# Editing an antibody against an Arm DNA-binding domain-containing protein

The target is an Arm DNA-binding domain-containing protein from Pseudomonadota.

Target sequence: MLTDKACRQAKGVEKPYKLSDARGLYLYVTPTGFRSWRWKYRFAGKEKRLTFGPYPDITLAKAREQRDDAA

Starting antibody Fv, numbered sequentially along each chain: VH: EVKLVESGGGLVAPGGSLKLSCAASGFTVNDYPMSWVRQTPEKRLEWVAYILAYINVAYYPDTVKGRFTISRDNAKNTLYLQMSSLKSEDTAIYYCIRRRRSGIYWGQGTTLTVSS VL: DVLMTQTPLSLPVSLGDQASISCRSSQTVLNENFGYMIEWYLQKPGQSPKLLIYRVSNRASGVPDRFSGSGSGTDFTLKISRVEAEDLGVYYCFQKSVESYTFGGGTKLEIK

Structure prediction before any mutation:
């Protein structure tokens, strides 16, 4: 599970990467350091993804709330 | 106190259009997932629209997809259902719903009748 | 779309009886991260539906413990251990998935 510290300290590197939380939620980090919340889920046998908004405008706690609302 | 008040129902001819409103108080509409559910004269409950909190991602069943649009106006704290190409089977009481986990609030409903 | 088939359509009872209502989905409604998103509602005459049970078996606030929900896969059940007059009305099951919501056809619980 992610911590607020891990989200705050995440920085851009050569390739985009993700920091996983739980239940399909992760922080997506671009090479420029832009951080956004994404949620992976399944529907009709297909894996799909939603974006919940940018960190830090959307905190870890709020992103978890949006994930639970969407489920 | 959470309050949801639907309005805008009425009598419409087949093929017509109508926009329902749901005025919300006691909370910010954009902060919650919102939906419209209708109840037919036969007492069946049918979901017709759902919109996620904070983002404009909406879902519809095939029966209304392409004819109904859910939206919100954050300045007026109001949820809308725009309906077009109305059919007799769209006749129902339409309820506005705020959903968060087990906290589920239904409005009182507004009635749409589609008849010649 | 996921079809929810609810039985029986009408359930006549005497006060104090146990009642059992069945709901079957046309396909599994399992969410791998959240389990089954199955709800049960009661609608009394002249009122909007009210939540009884969420996530298969959890009672909503204020719902008496004589109401219980169970099930998995495609088969879900609502039980009322001792029917009281205030329990009469129409019961609906409901499935929630991220992109689709479906209600059962309803079960009218009524006095014999």
């Amino acid at each position: 599970m992610l911590t607020d510290k891990a989200c705050r300290q995440a920085k851009g590197v050569e390739k985009p990467y993700k920091l996983s939380d739980a239940r399909g939620l992760y922080l997506y980090v671009t090479p420029t350091g832009f951080r956004s919340w994404r949620w992976k889920y399944r529907f009709a046998g297909k894996e799909k993804r939603l974006t919940f908004g940018p960190y830090p405008d959307i905190t870890l706690a709020k992103a978890r709330e949006q994930r639970d609302d969407a489920a | 106190e959470v309050k949801l008040v639907e309005s805008g129902g009425g009598l419409v001819a087949p093929g017509g259009s109508l926009k329902l409103s749901c005025a919300a108080s006691g909370f910010t509409v954009n902060d919650y997932p919102m939906s419209w559910v209708r109840q037919t004269p036969e007492k069946r409950l049918e979901w017709v629209a759902y919109i996620l909190a904070y983002i404009n991602v909406a879902y519809y069943p095939d029966t209304v997809k392409g004819r109904f649009t859910i939206s919100r106006d954050n300045a007026k704290n109001t949820l809308y259902l725009q309906m077009s190409s109305l059919k007799s089977e769209d006749t129902a009481i339409y309820y506005c719903i705020r959903r968060r986990r087990s906290g589920i609030y239904w409005g009182q409903g507004t009635t749409l009748t589609v008849s010649s | 779309d996921v079809l929810m088939t609810q039985t029986p359509l009408s359930l006549p009872v005497s006060l104090g009886d146990q009642a059992s209502i069945s709901c079957r989905s046309s396909q599994t409604v399992l969410n791998e991260n959240f389990g089954y998103m199955i709800e049960w509602y009661l609608q009394k005459p002249g009122q909007s539906p009210k939540l009884l049970i969420y996530r298969v078996s959890n009672r909503a606030s204020g719902v008496p413990d004589r109401f219980s929900g169970s099930g998995s896969g495609t088969d879900f059940t609502l039980k009322i251990s001792r029917v009281e007059a205030e329990d009469l009305g129409v019961y609906y099951c409901f499935q929630k998935s991220v992109e689709s919501y479906t209600f059962g056809g309803g079960t009218k619980l009524e006095i014999k």

All structures and binding effects described here are predicted by computation, and none is measured in a laboratory.

## 1. Heavy-chain position 100

Heavy-chain R100 lies against target E65 and forms salt bridges with E65 and D69. Does R to L at position 100 help or hurt?

It hurts predicted binding. L100 has no stable contact with the target. Heavy-chain Y50 gains a hydrogen bond to the target backbone at A70, while light-chain K96 loses one at A71. This acidic stretch of helix probably favors a positive charge, which leucine cannot supply.

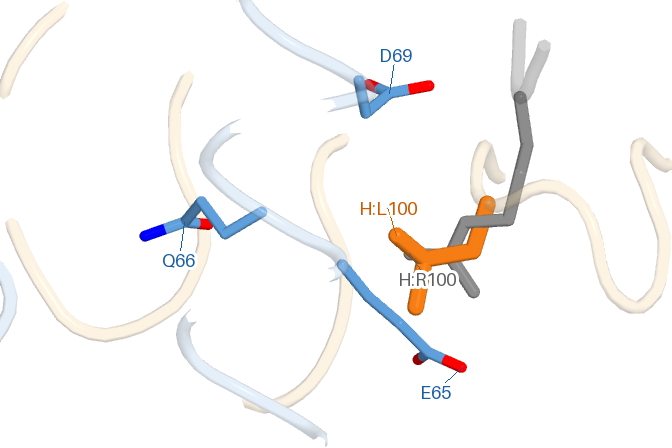
R to L at heavy-chain position 100, with the old side chain in gray, the new one in orange, and target E65, Q66 and D69 in blue. Only one of the repeated predictions is pictured each time, with dashes for its possible hydrogen bonds; only those that persist from model to model count as bonds in the text.

## 2. Light-chain position 100

Light-chain S100 rests against target F43. What happens to binding with S to L at position 100?

It likely goes down sharply. The candidate cannot be placed reliably on the target, so its contacts offer no explanation. Leucine may be too bulky, or the serine hydroxyl may matter.

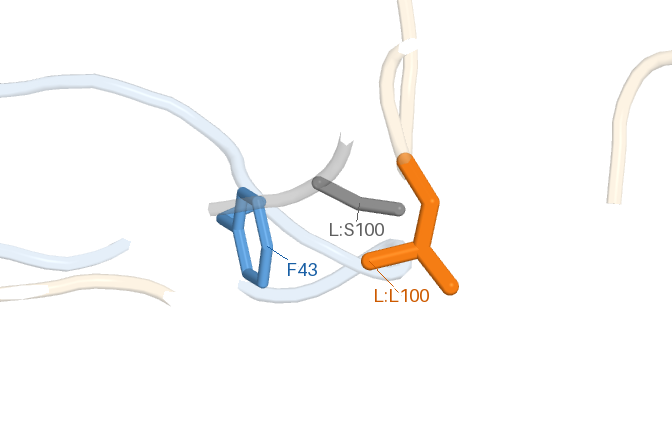
S to L at light-chain position 100, shown with target F43.

## 3. Light-chain position 100

The running best still has light-chain S100 beside target F43. Is S to A at position 100 harmful or helpful?

Very harmful, according to the prediction. Again the binding arrangement is uncertain. Since alanine is small, bulk alone cannot explain the results at this position. Both replacements remove the hydroxyl, which may help the loop hold its shape.

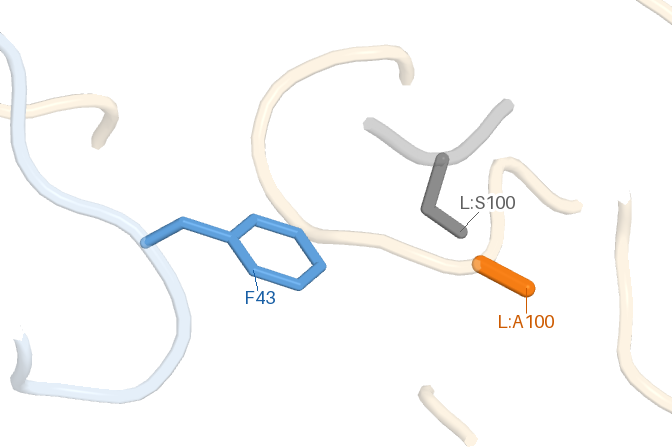
S to A at light-chain position 100, with the candidate overlaid on the earlier design's pose and target F43 shown.

## 4. Heavy-chain position 52

Heavy-chain L52, in CDR-H2, touches target A70. Is the candidate with L to F at position 52 a stronger or weaker binder than the running best?

Stronger, as modelled, and the edit is kept. The new ring retains target A70 and also reaches target L50 and F52. Heavy-chain Y59 gains a hydrogen bond to target Y41, and light-chain R55 no longer sits near the like charge of target R23. The larger side chain probably fills the hydrophobic space between the target's helix and strand more completely.

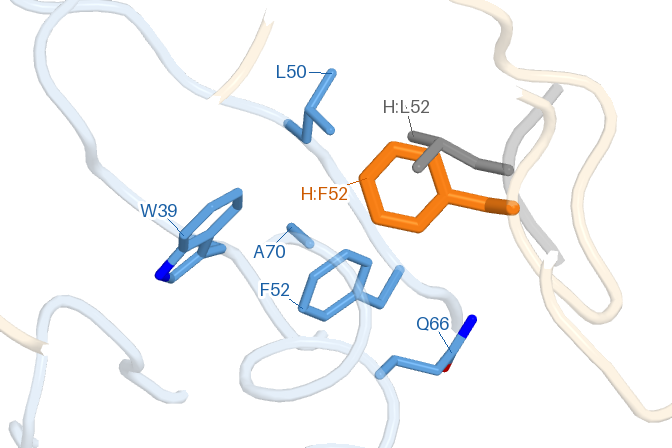
L to F at heavy-chain position 52, among target W39, L50, F52, Q66 and A70.

## 5. Light-chain position 101

Light-chain Y101, in CDR-L3, only grazes target A70. Does Y to R at position 101 weaken binding?

No, it is predicted to strengthen it, and the edit carries forward. R101 hydrogen-bonds to the backbone of target A70, and light-chain S100 picks up contact with target F43. The long, flexible arginine plausibly reaches a carbonyl that the rigid tyrosine cannot.

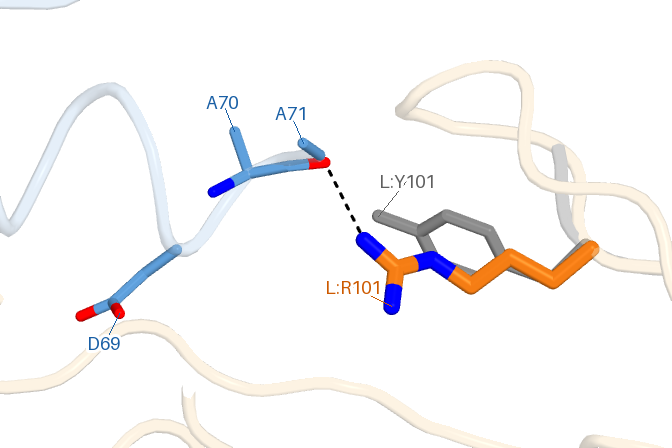
Y to R at light-chain position 101, beside target D69, A70 and A71.

## 6. Light-chain position 33

Light-chain N33 touches target R23 and hydrogen-bonds to the backbone of R23 and K40. Will N to D at position 33 let the binder engage the target more strongly?

No, far less strongly in the prediction. D33 still touches R23, but the hydrogen bonds disappear, as do light-chain contacts from F34 to target W39 and from K96 to target A71. An acid near arginine looks attractive, yet aspartate lacks the amide donor that the backbone here appears to need.

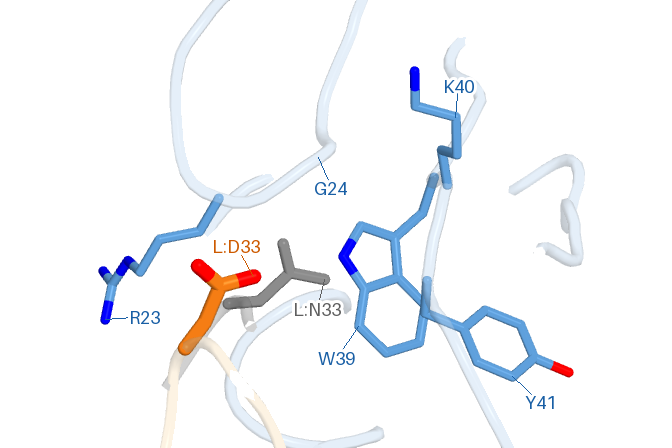
N to D at light-chain position 33, near target R23, W39 and K40.

## 7. Heavy-chain position 55 and light-chain position 96

Heavy-chain I55 leans on target F52, while light-chain K96 touches target A71 and hydrogen-bonds to its backbone. Do I to T at position 55 and K to L at position 96 together help or hurt?

They hurt predicted binding badly. T55 has no lasting contact, L96 only brushes A71, and light-chain R101 loses its bond to target A70. A new salt bridge from heavy-chain R101 to target D69 does not compensate. Reduced hydrophobic contact and lost hydrogen bonds may both contribute, but the edits cannot be judged separately.

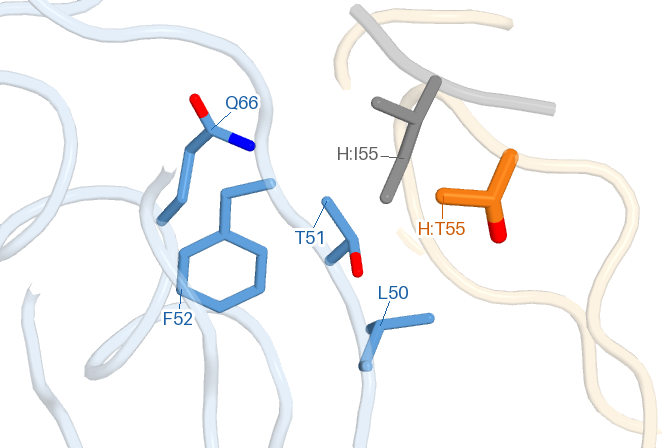
I to T at heavy-chain position 55, with target L50, T51, F52 and Q66.

## 8. Heavy-chain positions 59 and 101

Heavy-chain Y59 hydrogen-bonds to target Y41, and heavy-chain R101 just reaches target E65. What happens to binding with Y to N at position 59 and R to K at position 101?

It likely falls a long way. N59 makes no stable contact, K101 only skims target D68, and light-chain R101 loses its bond to the backbone of target A70. Asparagine is probably too short to reach Y41, though either edit could drive the decline.

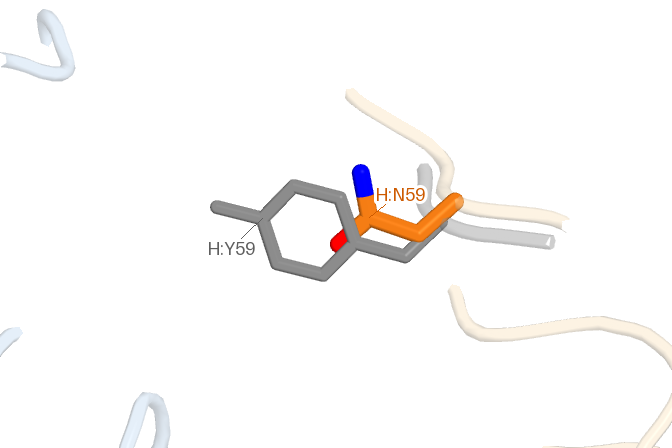
Y to N at heavy-chain position 59, with the old binder overlaid on the new pose and no target residue near enough to draw.

## 9. Light-chain position 37

Light-chain M37, in CDR-L1, sits against target A71. Is M to Q at position 37 harmful or helpful?

Harmful, the prediction suggests. Q37 still touches A71, so the contacts do not explain the loss. A polar amide may suit this spot beside an alanine less well than methionine does.

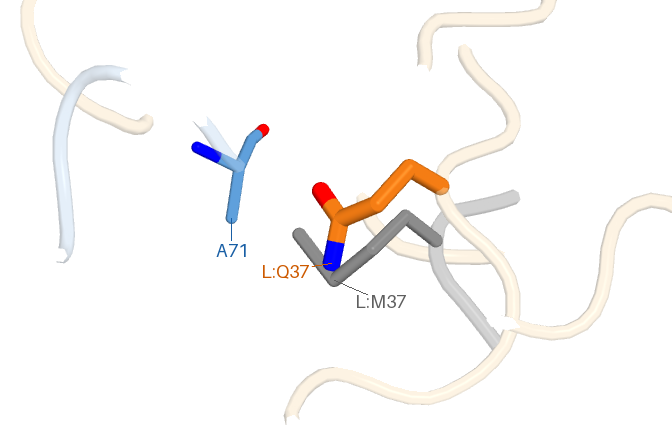
M to Q at light-chain position 37, next to target A71.

## 10. Light-chain position 33

Light-chain N33 still touches target R23 and bonds to the backbone of R23 and K40. Is the candidate with N to H at position 33 a stronger or weaker binder than the running best?

Weaker, as computed. H33 stays against R23 without the hydrogen bonds, and the light-chain F34 and K96 contacts lost with aspartate go again. Heavy-chain Y54 gains target I58. Histidine can donate a hydrogen bond, so the length and geometry of asparagine probably matter too.

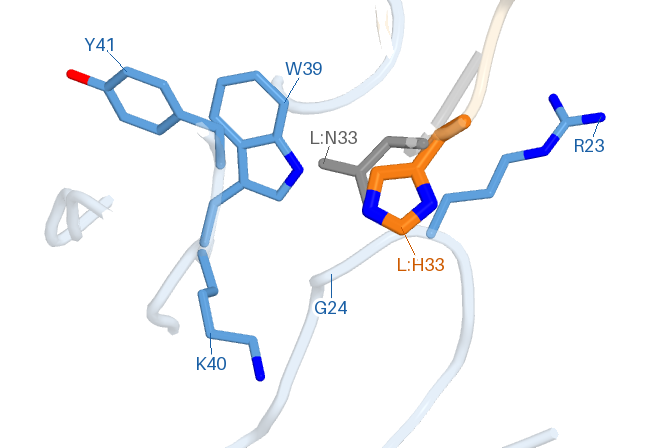
N to H at light-chain position 33, near target R23, W39 and K40.

## 11. Heavy-chain position 33 and light-chain position 97

Heavy-chain P33 contacts target D69, and light-chain S97 lies at the edge of target F43. Do P to L at position 33 and S to D at position 97 weaken binding?

No, they are expected to strengthen it, and both join the running best. L33 spans target D69 and A70, and D97 settles against F43. Heavy-chain F52, Y54 and R100 add packing with target W39, I58 and D69, respectively. Broader packing seems to outweigh the losses, which include the hydrogen bonds from heavy-chain Y50 and light-chain K96 to the target backbone. Neither edit can take the credit alone.

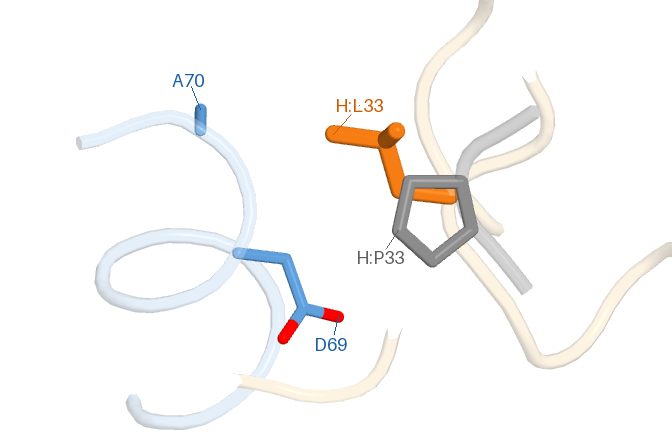
P to L at heavy-chain position 33, beside target D69 and A70.

## 12. Heavy-chain position 53

Heavy-chain A53 hydrogen-bonds through its own backbone to target Q66. Will A to S at position 53 let the binder engage the target more strongly?

No, about as strongly in the model, so A53 stays. S53 keeps the bond, as suits an interaction made by the main chain. Changes elsewhere may cancel out: for example, light-chain E32 gains a salt bridge with target R42, while heavy-chain F52 loses target W39.

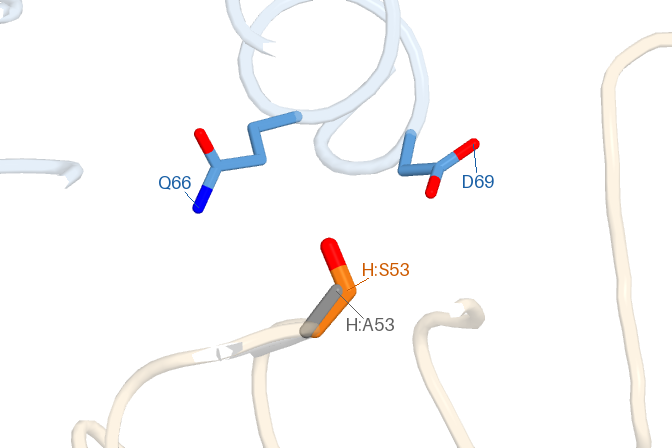
A to S at heavy-chain position 53, with target Q66 and D69.

## 13. Light-chain positions 98 and 99

Light-chain V98 nestles against target W39 and Y41. Its neighbor E99 touches target Y41 and F43, hydrogen-bonds to Y41 and forms a salt bridge with K48. Do V to Y at position 98 and E to R at position 99 help or hurt?

They hurt predicted binding greatly. Y98 adds contacts with target F43 and A71, and R99 keeps the bond to Y41, but a positive charge now faces K48. Heavy-chain Y59 also loses its bond to Y41. Charge repulsion is a plausible cause, although crowding by the tyrosine cannot be excluded.

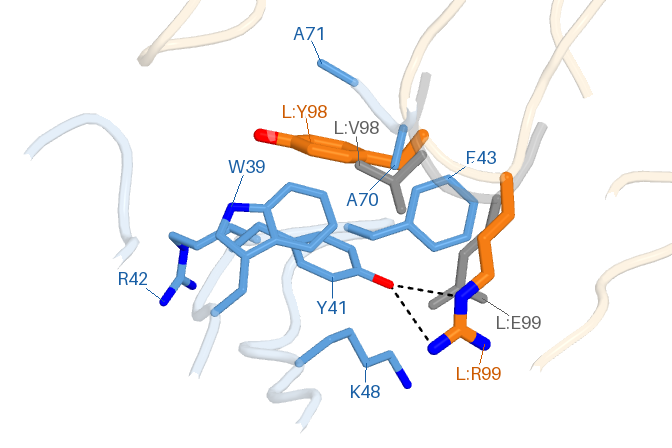
V to Y at light-chain position 98 and E to R at position 99, among target W39, Y41, F43, K48 and A71.

## 14. Heavy-chain position 59

Heavy-chain Y59 hydrogen-bonds to target Y41 in the running best. What happens to binding with Y to S at position 59?

It likely goes down. S59 holds no consistent contact, and heavy-chain F52 and V57 lose target W39 and L50, respectively. Like asparagine, serine seems too short for this site, where tyrosine may also brace its neighbors.

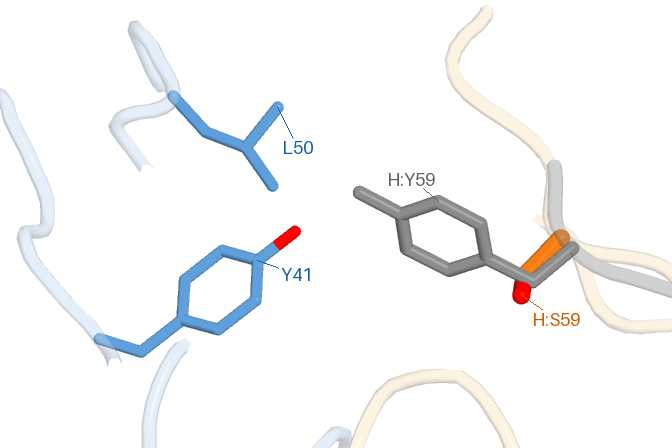
Y to S at heavy-chain position 59, with target Y41 and L50.

## 15. Heavy-chain position 50

Heavy-chain Y50 now rests against target A70. Is Y to V at position 50 harmful or helpful?

Harmful to predicted binding, apparently. V50 falls out of regular contact, and heavy-chain F52 loses target W39 and F52, despite some gains elsewhere. The tyrosine ring probably both reaches the helix and supports the nearby phenylalanine.

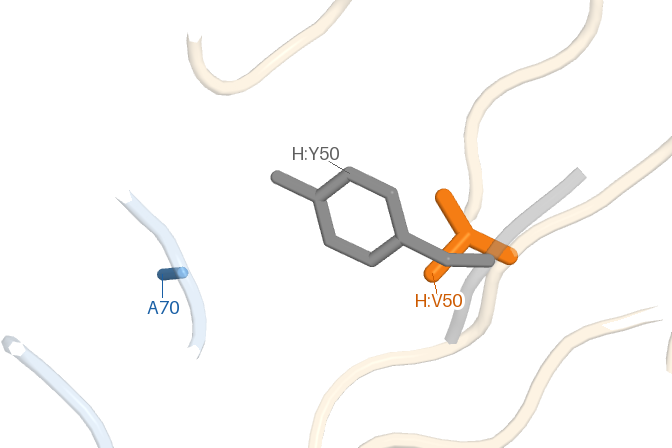
Y to V at heavy-chain position 50, shown with target A70.

## 16. Light-chain positions 34 and 98

Light-chain F34 contacts target R23, W39, R67 and A71, and light-chain V98 contacts target W39 and Y41. Is the candidate with F to L at position 34 and V to F at position 98 a stronger or weaker binder than the running best?

Much weaker, by prediction. L34 retains only R23 and W39, while F98 extends to target L50, F52 and A70. The antibody shifts on the target, and heavy-chain F52 loses target W39 and L50. The new ring may compete for space the heavy chain already fills, but its effect cannot be separated from that of L34.

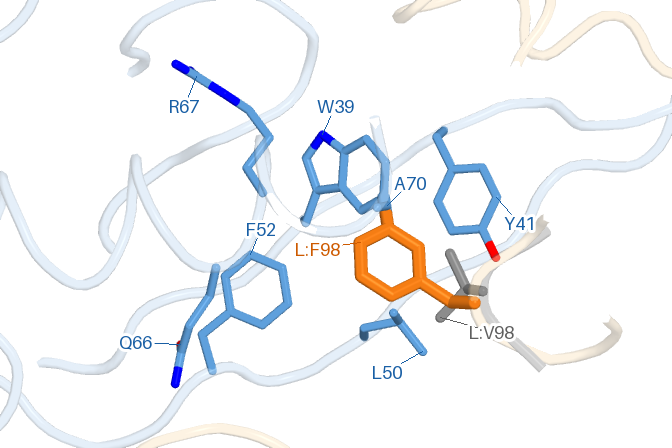
V to F at light-chain position 98, with the old binder overlaid on the new pose, near target W39, Y41, L50, F52 and A70.

## What this target wants from a binder

The best design overall is candidate 11, predicted to bind far better than the start. It carries heavy-chain P to L at position 33 and L to F at position 52, with light-chain S to D at position 97 and Y to R at position 101.

Final sequence: VH: EVKLVESGGGLVAPGGSLKLSCAASGFTVNDYLMSWVRQTPEKRLEWVAYIFAYINVAYYPDTVKGRFTISRDNAKNTLYLQMSSLKSEDTAIYYCIRRRRSGIYWGQGTTLTVSS VL: DVLMTQTPLSLPVSLGDQASISCRSSQTVLNENFGYMIEWYLQKPGQSPKLLIYRVSNRASGVPDRFSGSGSGTDFTLKISRVEAEDLGVYYCFQKDVESRTFGGGTKLEIK

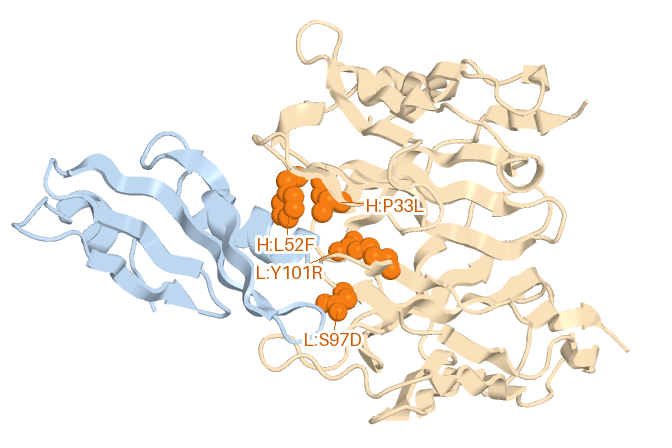
The whole final complex, with the target in pale blue, the binder in pale orange and the side chains that differ from the start as orange spheres.

The predictions favor a closely fitted hydrophobic center. Aromatic heavy-chain F52 covers target W39, L50, F52 and A70, accompanied by nonpolar heavy-chain L33, I55 and V57 and by tyrosines at heavy-chain positions 50 and 59. Light-chain F34, M37 and V98 extend this surface over target W39, Y41 and A71.

Around that center, they favor matched polar groups: positive heavy-chain R100 facing target E65 and D69, negative light-chain E99 facing target K48, and light-chain R101 donating a hydrogen bond to the backbone of target A70. The light chain also does best with asparagine at position 33, by target R23, and serine at position 100, which joins light-chain D97 against target F43.

The predictions argue against removing the heavy-chain R100 charge, shortening those tyrosines, or replacing light-chain N33, M37 or S100. Paired edits suggest, less firmly, avoiding a positive charge beside target K48 or a large ring at light-chain position 98. Added bulk appears to pay only where it fits alongside the side chains already carrying the interface.